A cysteine sits in a loop on the surface of our target, with a proline and a valine right behind it at the start of a helix. The target is a glutaredoxin from Sphingobacteriaceae, and the binder is a 93-residue helical minibinder.

Target sequence: MKRKIEIFTAGCPVCAPVIEMVKSLTCENCDVQIYNLAEQSDPEIYVDKLKEYKITSLPAVVVNGIAIPNSEEGITKEKLVSAGIGQLF

Starting binder: GKSIIDQIKKLIKILEELIKEIEKEQDKTDDKELFEAIIIAQAMLNDLKEVLKNKKSLKKKQIKSYINWVKKMLFKLSKKPKLRKILSKILNQ

Predicted starting complex, target first:
């Protein structure tokens, strides 16, 4: 079973550290898809996902269809690990 | 400096008005471009507010990178007909 990780970003200066943190925790069994809303010309696919996952802020990280809470301290390594990123199957 | 922080505050006001105007239009229609635009605008707004909160720990160069990013994104949003109309209204105030 592969872990599906979806990252939604607007290309902001703070987004790169979040993307790199996710990548540093992933393994060969992780399927990482990055949606850059600033560079995509076809919003149909990722807008439906944003609505499905109830994403209201960026950057956002979704693990197996469950969005990581982005309140208070933002997306932290602890939150990513708690969601299963970096864990062996 | 003074002009850098004033630029941040001005962009925050523009983004707050942009979000308000997009929300009005989004209530009338489920337009995917408006939904995308409000998510991007909220991300920019949140980032600029964080810059103001942490301005003492940020270098001037870092603050400028946020300003440049927001200006570039507003320009890209202004290419969409509905958003261009909204942005023109806000910027002419």

Every structure and binding verdict here comes from computation, with no experiment behind it.

At the outset, the binder's second helix lays F35 against the target's V47, L50 and K51, and I39 against the target's L58. Its third helix brings Y66 and W69 to the cysteine region, around the target's C12 and P13. Each design makes swaps in the best binder so far, the parent sequence, and is compared with it.

Q: Could D47->N weaken the interaction with the target?

A: Unlikely; it is predicted to strengthen it. In the binder's second helix, D47 only grazes the target's C12 and V14. Asparagine settles against both and hydrogen bonds to the V14 backbone. A neutral amide probably costs less to tuck against this largely nonpolar spot than a charged carboxylate does. N47 joins the parent sequence.

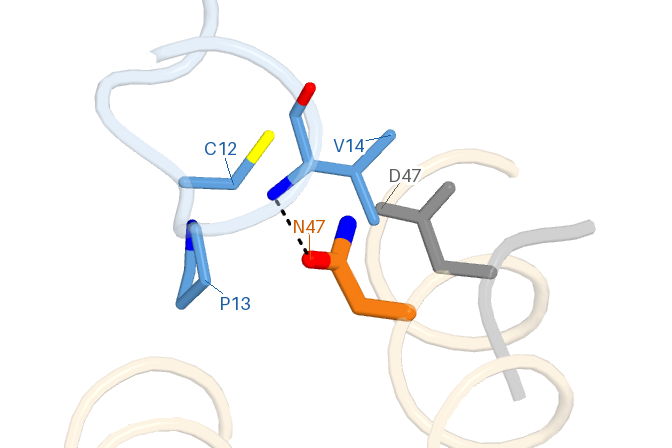
D47->N beside the target's C12, P13 and V14, with the old side chain in gray, the new one in orange and target residues in blue. The close-ups each come from a single predicted structure, whose polar contacts are dashed; the text follows the consensus of the predictions, so the two can differ.

Q: What would you expect F35->E to do to the strength of binding, if anything?

A: Probably weaken it, the prediction says. Glutamate forms a salt bridge with the target's K51 but gives up the ring's packing on V47, L50 and K51. The binder's W69 also loses its hydrogen bond to the target's G11 backbone. An exposed charge pair seems poor payment for uncovering a greasy patch, and F35 stays.

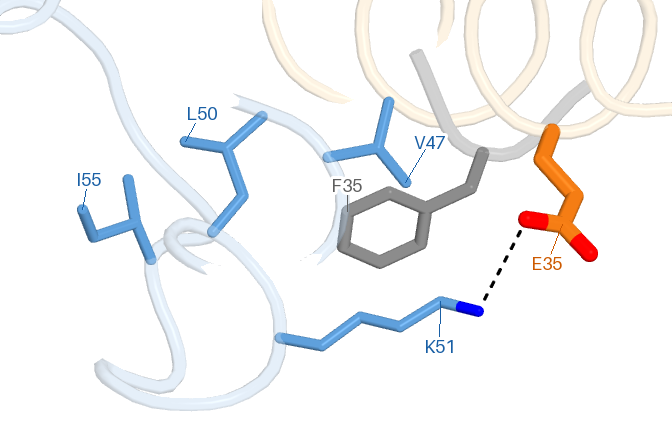
F35->E with the target's V47, L50, K51 and I55.

Q: Could D30->G with Y66->D give the binder a tighter hold on the target?

A: No, the modelled hold is looser. Glycine in the loop before the second helix drops the salt bridge to the target's K51, and the binder's K32 comes away from the target's E44. Aspartate at 66 still touches the target's P13, but offers a charge where proline had an aromatic ring to lean on. Either swap could be responsible, and neither is kept.

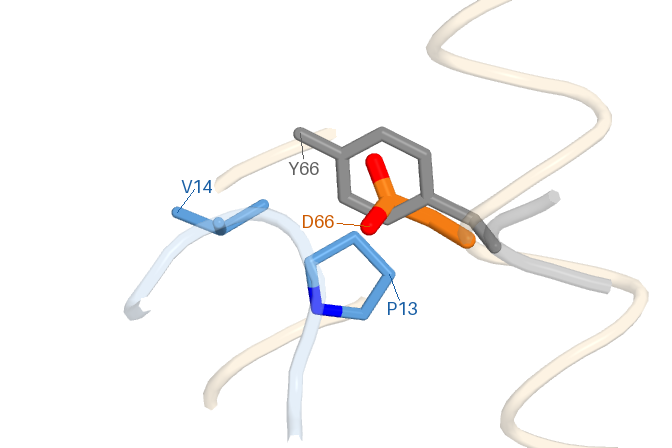
Y66->D near the target's P13 and V14.

Q: Is the variant with I39->D and E50->I worth pursuing for binding?

A: No, it is predicted to bind far worse, and the model cannot place it on the target with confidence. In the parent sequence, I39 rests on the target's T56 and L58, while E50, farther along the same helix, rests on the target's V14. Pushing a carboxylate against leucine is a plausible culprit, though the two swaps can't be separated. Both are dropped.

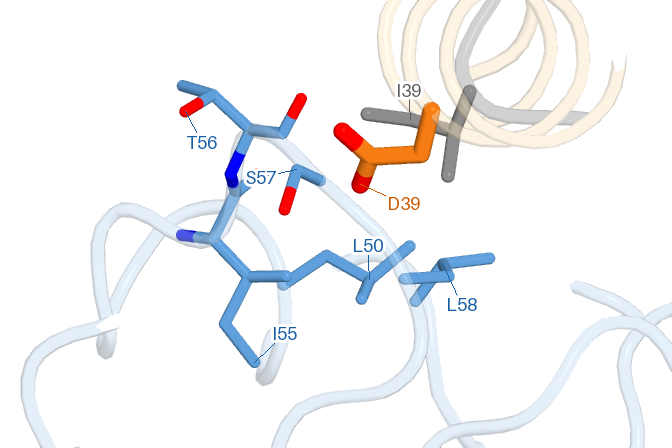
I39->D with the target's L50, I55, T56, S57 and L58.

Q: After D30->P and Y66->F, does the binder bind the target more or less avidly?

A: Less avidly, by the calculation. Proline at 30 forfeits the salt bridge to the target's K51 and restricts the loop's backbone. Phenylalanine at 66 keeps the contact with the target's P13 and also reaches V14, but that extra packing doesn't put the pair ahead. The parent sequence keeps D30 and Y66.

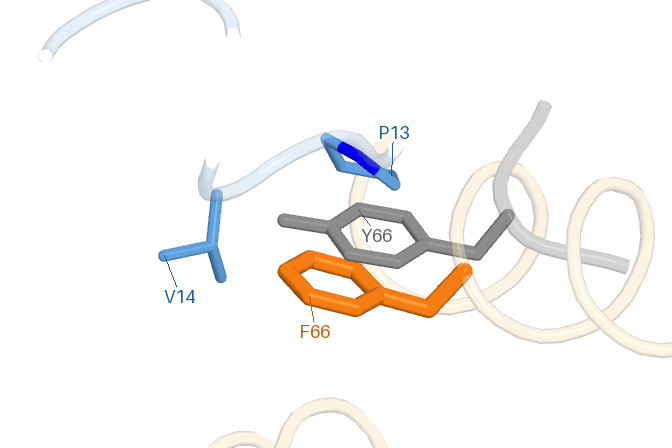
Y66->F next to the target's P13 and V14.

Q: Does W69->Y help or hurt?

A: It hurts predicted binding. Tryptophan lies across the target's A10, G11, C12 and P13 and hydrogen bonds to the backbone of A10 and G11. Tyrosine covers the same residues and keeps the A10 bond, but loses the one to G11. The larger indole appears to match this stretch of exposed backbone better, so W69 stays.

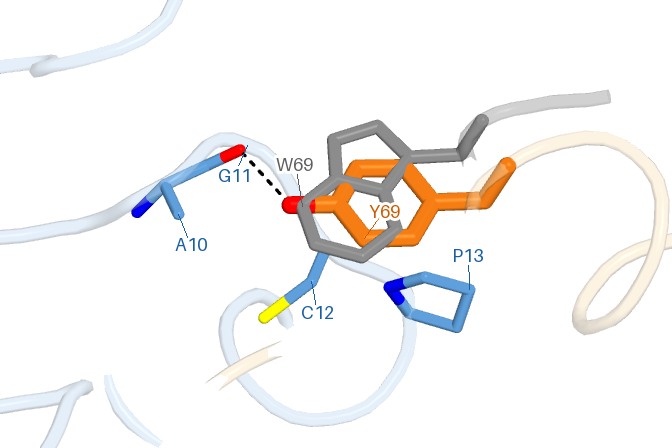
W69->Y over the target's A10, G11, C12 and P13.

Q: Could K76->Y weaken the interaction with the target?

A: Unlikely; the computed interaction stays similar. In this parent sequence, K76 on the third helix only brushes the target's A38 and E39, and tyrosine finds no lasting partner. The binder's K32 slips off the target's E44 at no evident cost. There seems to be little to lose at this edge, and the swap is not adopted.

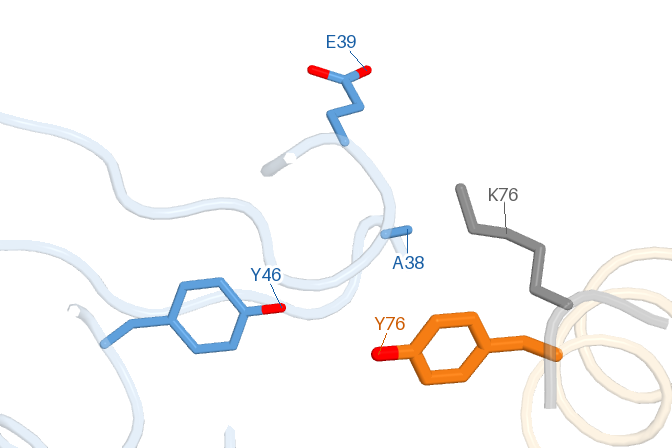
K76->Y near the target's A38, E39 and Y46.

Q: What would you expect W69->N to do to the strength of binding?

A: Probably weaken it a great deal, since the prediction no longer finds a reliable bound arrangement. Asparagine can form hydrogen bonds, but it is much too small to replace tryptophan's cover over the target's A10 through P13. Together with the tyrosine result, this suggests that the position needs a broad ring as well as a hydrogen bond donor. W69 remains.

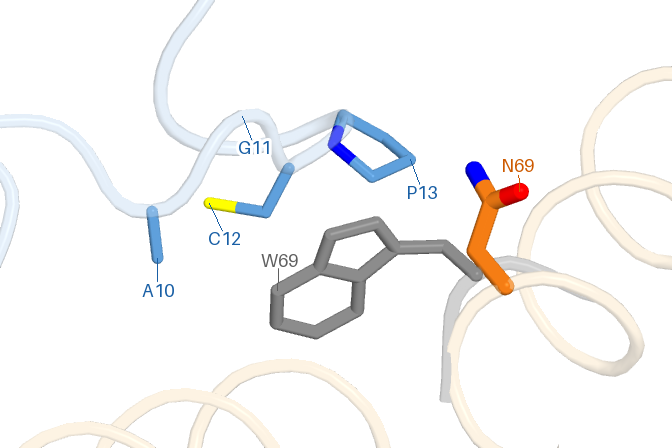
W69->N laid onto the parent sequence's pose, with the target's A10, G11, C12 and P13.

Q: Could K28->R with E36->I give the binder a tighter hold on the target?

A: Yes, a much tighter hold is predicted. Position 28, on the first helix, has no lasting target contact as either lysine or arginine. On the second helix, E36 touches the target's P43, whereas isoleucine packs on both P43 and V47. Elsewhere, the binder's K72 gains a salt bridge to the target's E39, and the binder's E33 moves against the target's E44 despite their like charges.

Trading an acid for a hydrocarbon beside a nonpolar patch, on a target helix that already carries acids, is the natural explanation. Still, neither swap is tested alone, so the credit belongs to the pair. Both enter the parent sequence.

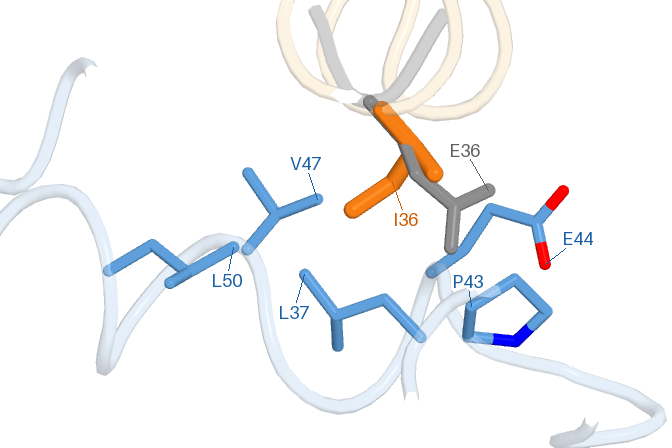
E36->I among the target's L37, P43, E44, V47 and L50.

Q: Is the D30->K variant worth pursuing for binding?

A: Not for binding, which is essentially unchanged in the model. Lysine loses the salt bridge to the target's K51 and makes no steady contact of its own. That exposed bridge therefore looks dispensable, at least in this parent sequence. It may be that the earlier losses with glycine and proline came from loop shape or from the accompanying swaps at 66. D30 stays.

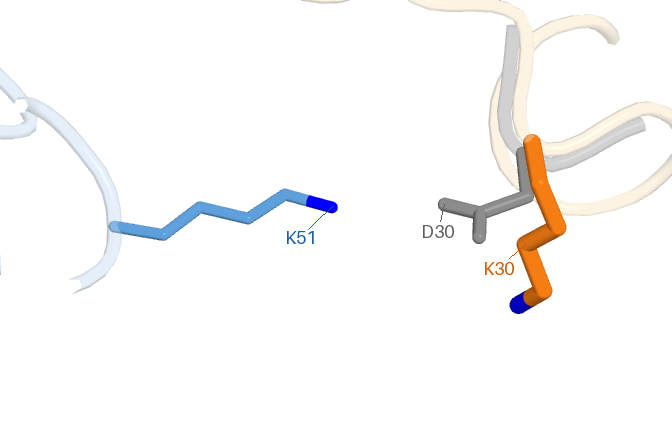
D30->K and the target's K51.

Q: After F35->Y and N46->D, does the binder bind more or less avidly?

A: Apparently neither; predicted binding looks unchanged. Tyrosine packs on the target's V47, L50 and K51 just as phenylalanine does. On the same binder helix, N46 has no steady partner, and aspartate only skims the target's V14, S57 and L58. The interface changes little, and neither swap is carried forward.

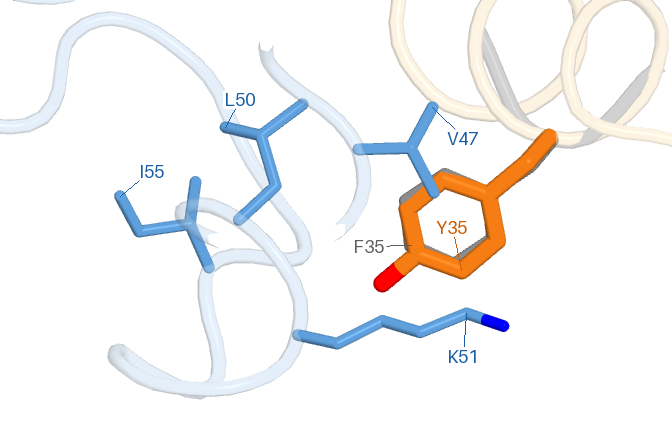
F35->Y, from the design that includes N46->D, with the target's V47, L50, K51 and I55.

Q: Does F35->Y together with L58->M help or hurt?

A: It hurts badly, according to the model. Tyrosine keeps the ring's usual contacts, and the binder's own position 58, in a loop, has no steady target contact before or after. Yet the binder's N47 loses its packing on the target's C12 and its hydrogen bond to V14, and the binder's E33 leaves the target's E44. A new contact between the binder's A43 and the target's L58 doesn't compensate.

Since the previous design tolerates tyrosine, suspicion falls on methionine, which may disturb how the binder's helices sit together. The contacts don't reveal how. The pair is discarded.

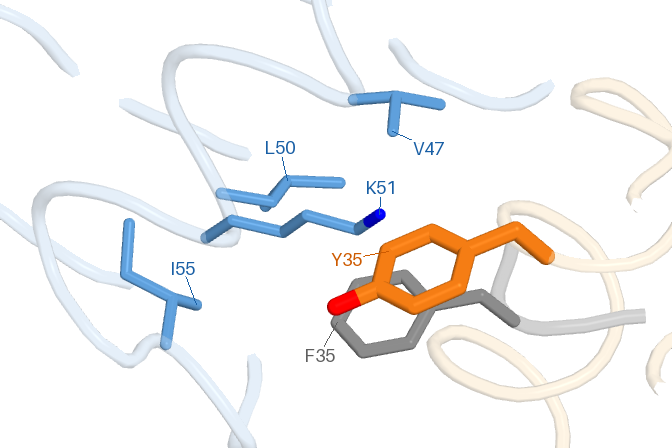
F35->Y, from the design that includes L58->M, with the target's V47, L50, K51 and I55.

Q: Could Y66->R weaken the interaction with the target?

A: Yes, the prediction is that it does. Arginine still touches the target's P13, but the binder's K72 loses its salt bridge to the target's E39. A flexible, charged side chain is probably a poorer partner for proline than tyrosine is. This is the cleanest evidence for keeping Y66, because the aspartate and phenylalanine swaps each come with a change at 30.

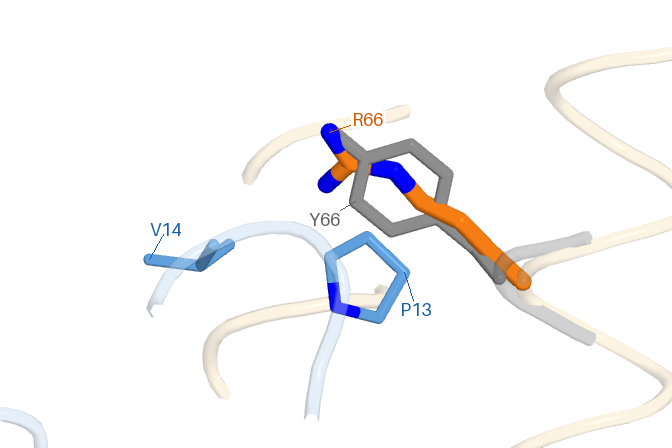
Y66->R beside the target's P13 and V14.

Q: What would you expect K2->M with E21->L to do to binding, if anything?

A: Probably nothing, going by the calculation. Position 2 is at the binder's N-terminal end and position 21 is on its first helix. Neither holds a contact with the target before or after, so the added hydrophobic surface has nothing there to pack against. The parent sequence is unchanged.

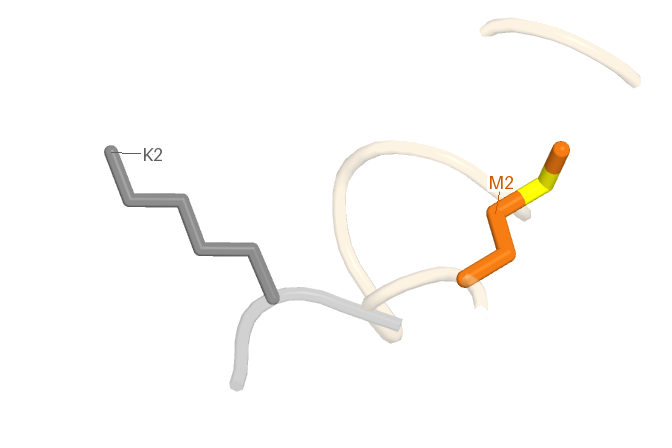
K2->M, with the old binder laid onto the new pose and no target residue near enough to draw.

Q: Could G1->S with F35->Y give the binder a tighter hold?

A: No, the modelled hold stays similar. The binder's first residue makes no lasting contact as glycine or serine, and tyrosine again occupies the patch formed by the target's V47, L50 and K51. Neither swap is kept.

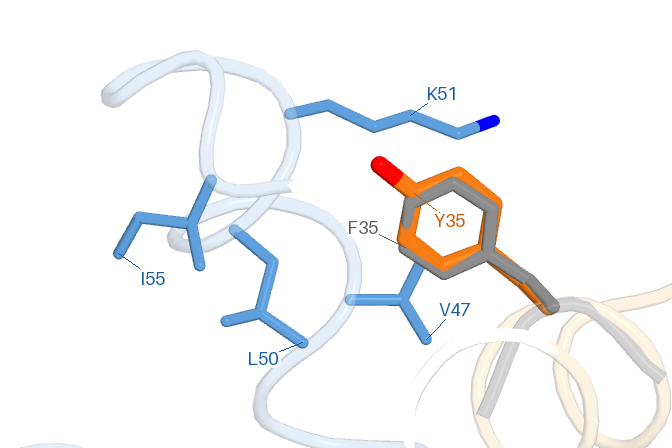
F35->Y, from the design that includes G1->S, with the target's V47, L50, K51 and I55.

Q: Is F35->Y on its own worth pursuing for binding?

A: Not for binding; the prediction is about level. The ring packs on the same target residues, and the hydroxyl brings no evident benefit. Compared with the loss on glutamate, this suggests that the ring is what counts. It also points more firmly to L58->M, alone or in combination, as the cause of the earlier large drop. F35 stays.

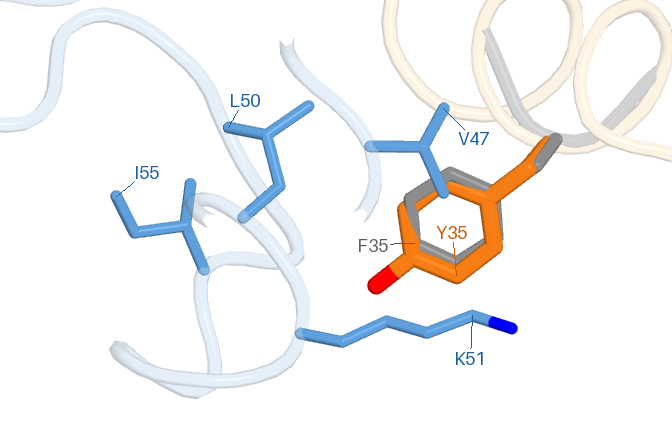
F35->Y alone, with the target's V47, L50, K51 and I55.

Q: After I39->T, does the binder bind more or less avidly?

A: Much less avidly, the model suggests. Threonine still touches the target's L58, and the binder's A43 now does too. But the binder's N47 loses its packing on the target's C12, its E50 leaves the target's V14, and its K72 no longer pairs with the target's E39. Threonine is branched like isoleucine but smaller and polar, so it may seat the helix differently, with effects well beyond its own spot. That fits the poor showing of the design with aspartate here, and I39 is retained.

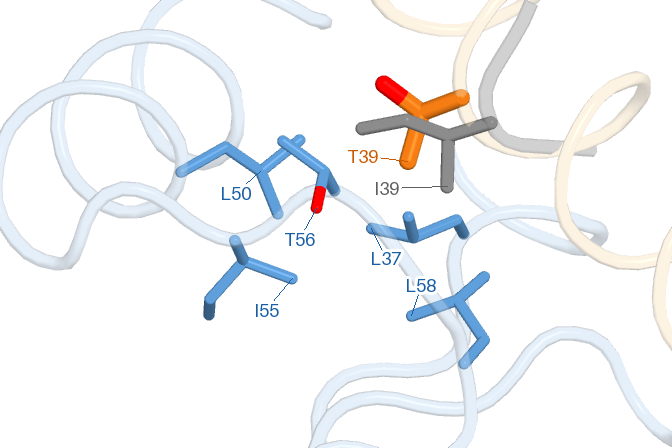
I39->T with the target's L37, L50, I55, T56 and L58.

Q: Does E33->D with K79->G help or hurt?

A: It hurts computed binding. The shorter aspartate withdraws from the target's E44, removing a close pairing of like charges but also the packing there. Position 79, on the third helix, has no steady contact either way. Salt bridges disappear between the binder's D30 and the target's K51, and between the binder's K72 and K76 and the target's E39. Glycine and aspartate both favor helices less than the residues they replace, so either might loosen the scaffold. Neither is kept.

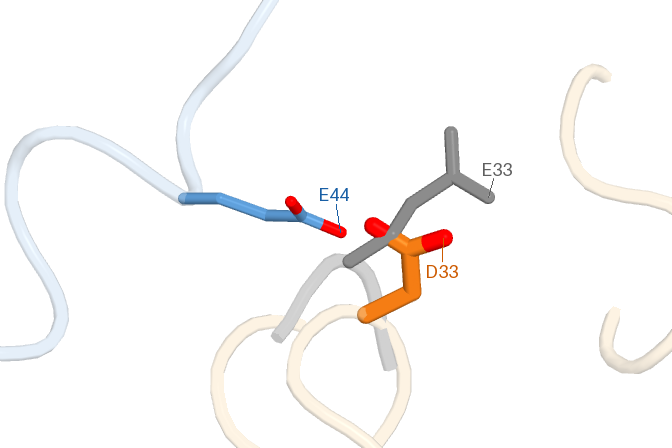
E33->D opposite the target's E44.

The best design overall carries D47->N, K28->R and E36->I. It is predicted to bind far better than the starting binder, with a confidently modelled interface.

Final binder: GKSIIDQIKKLIKILEELIKEIEKEQDRTDDKELFIAIIIAQAMLNNLKEVLKNKKSLKKKQIKSYINWVKKMLFKLSKKPKLRKILSKILNQ

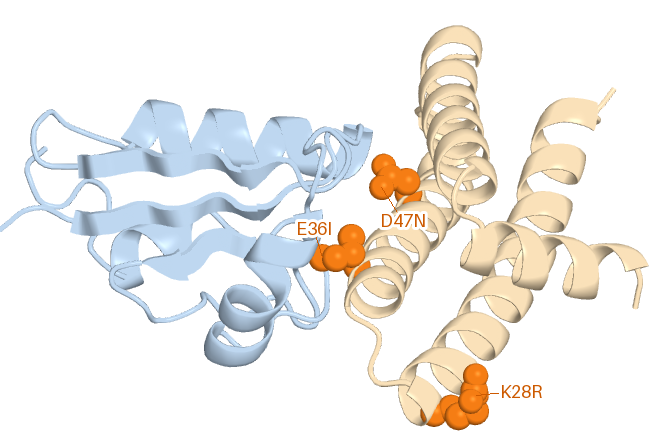
The final complex, with the target in pale blue, the binder in pale orange and the side chains that differ from the start as orange spheres.

So what does this target want? Around its cysteine, the predictions favor tryptophan at binder position 69 to cover A10 through P13 and bond to the backbone, tyrosine at 66 against P13, and a neutral amide at 47 to reach the V14 backbone. On the neighboring nonpolar surface, they favor phenylalanine or tyrosine at 35 against the target's V47, L50 and K51, isoleucine at 39 against its L58, and isoleucine at 36 against its P43 and V47, that last one tested only alongside R28.

Salt bridges line the rim, with the binder's K32 facing the target's D48 and its K72 and K76 facing the target's E39, though the bridge from binder position 30 appears optional. The predictions argue against shrinking W69, making I39 smaller and polar, or putting charges at 35 and 66. They also counsel care with residues that may support the binder's fold, such as its own L58, even when these make no steady contact with the target.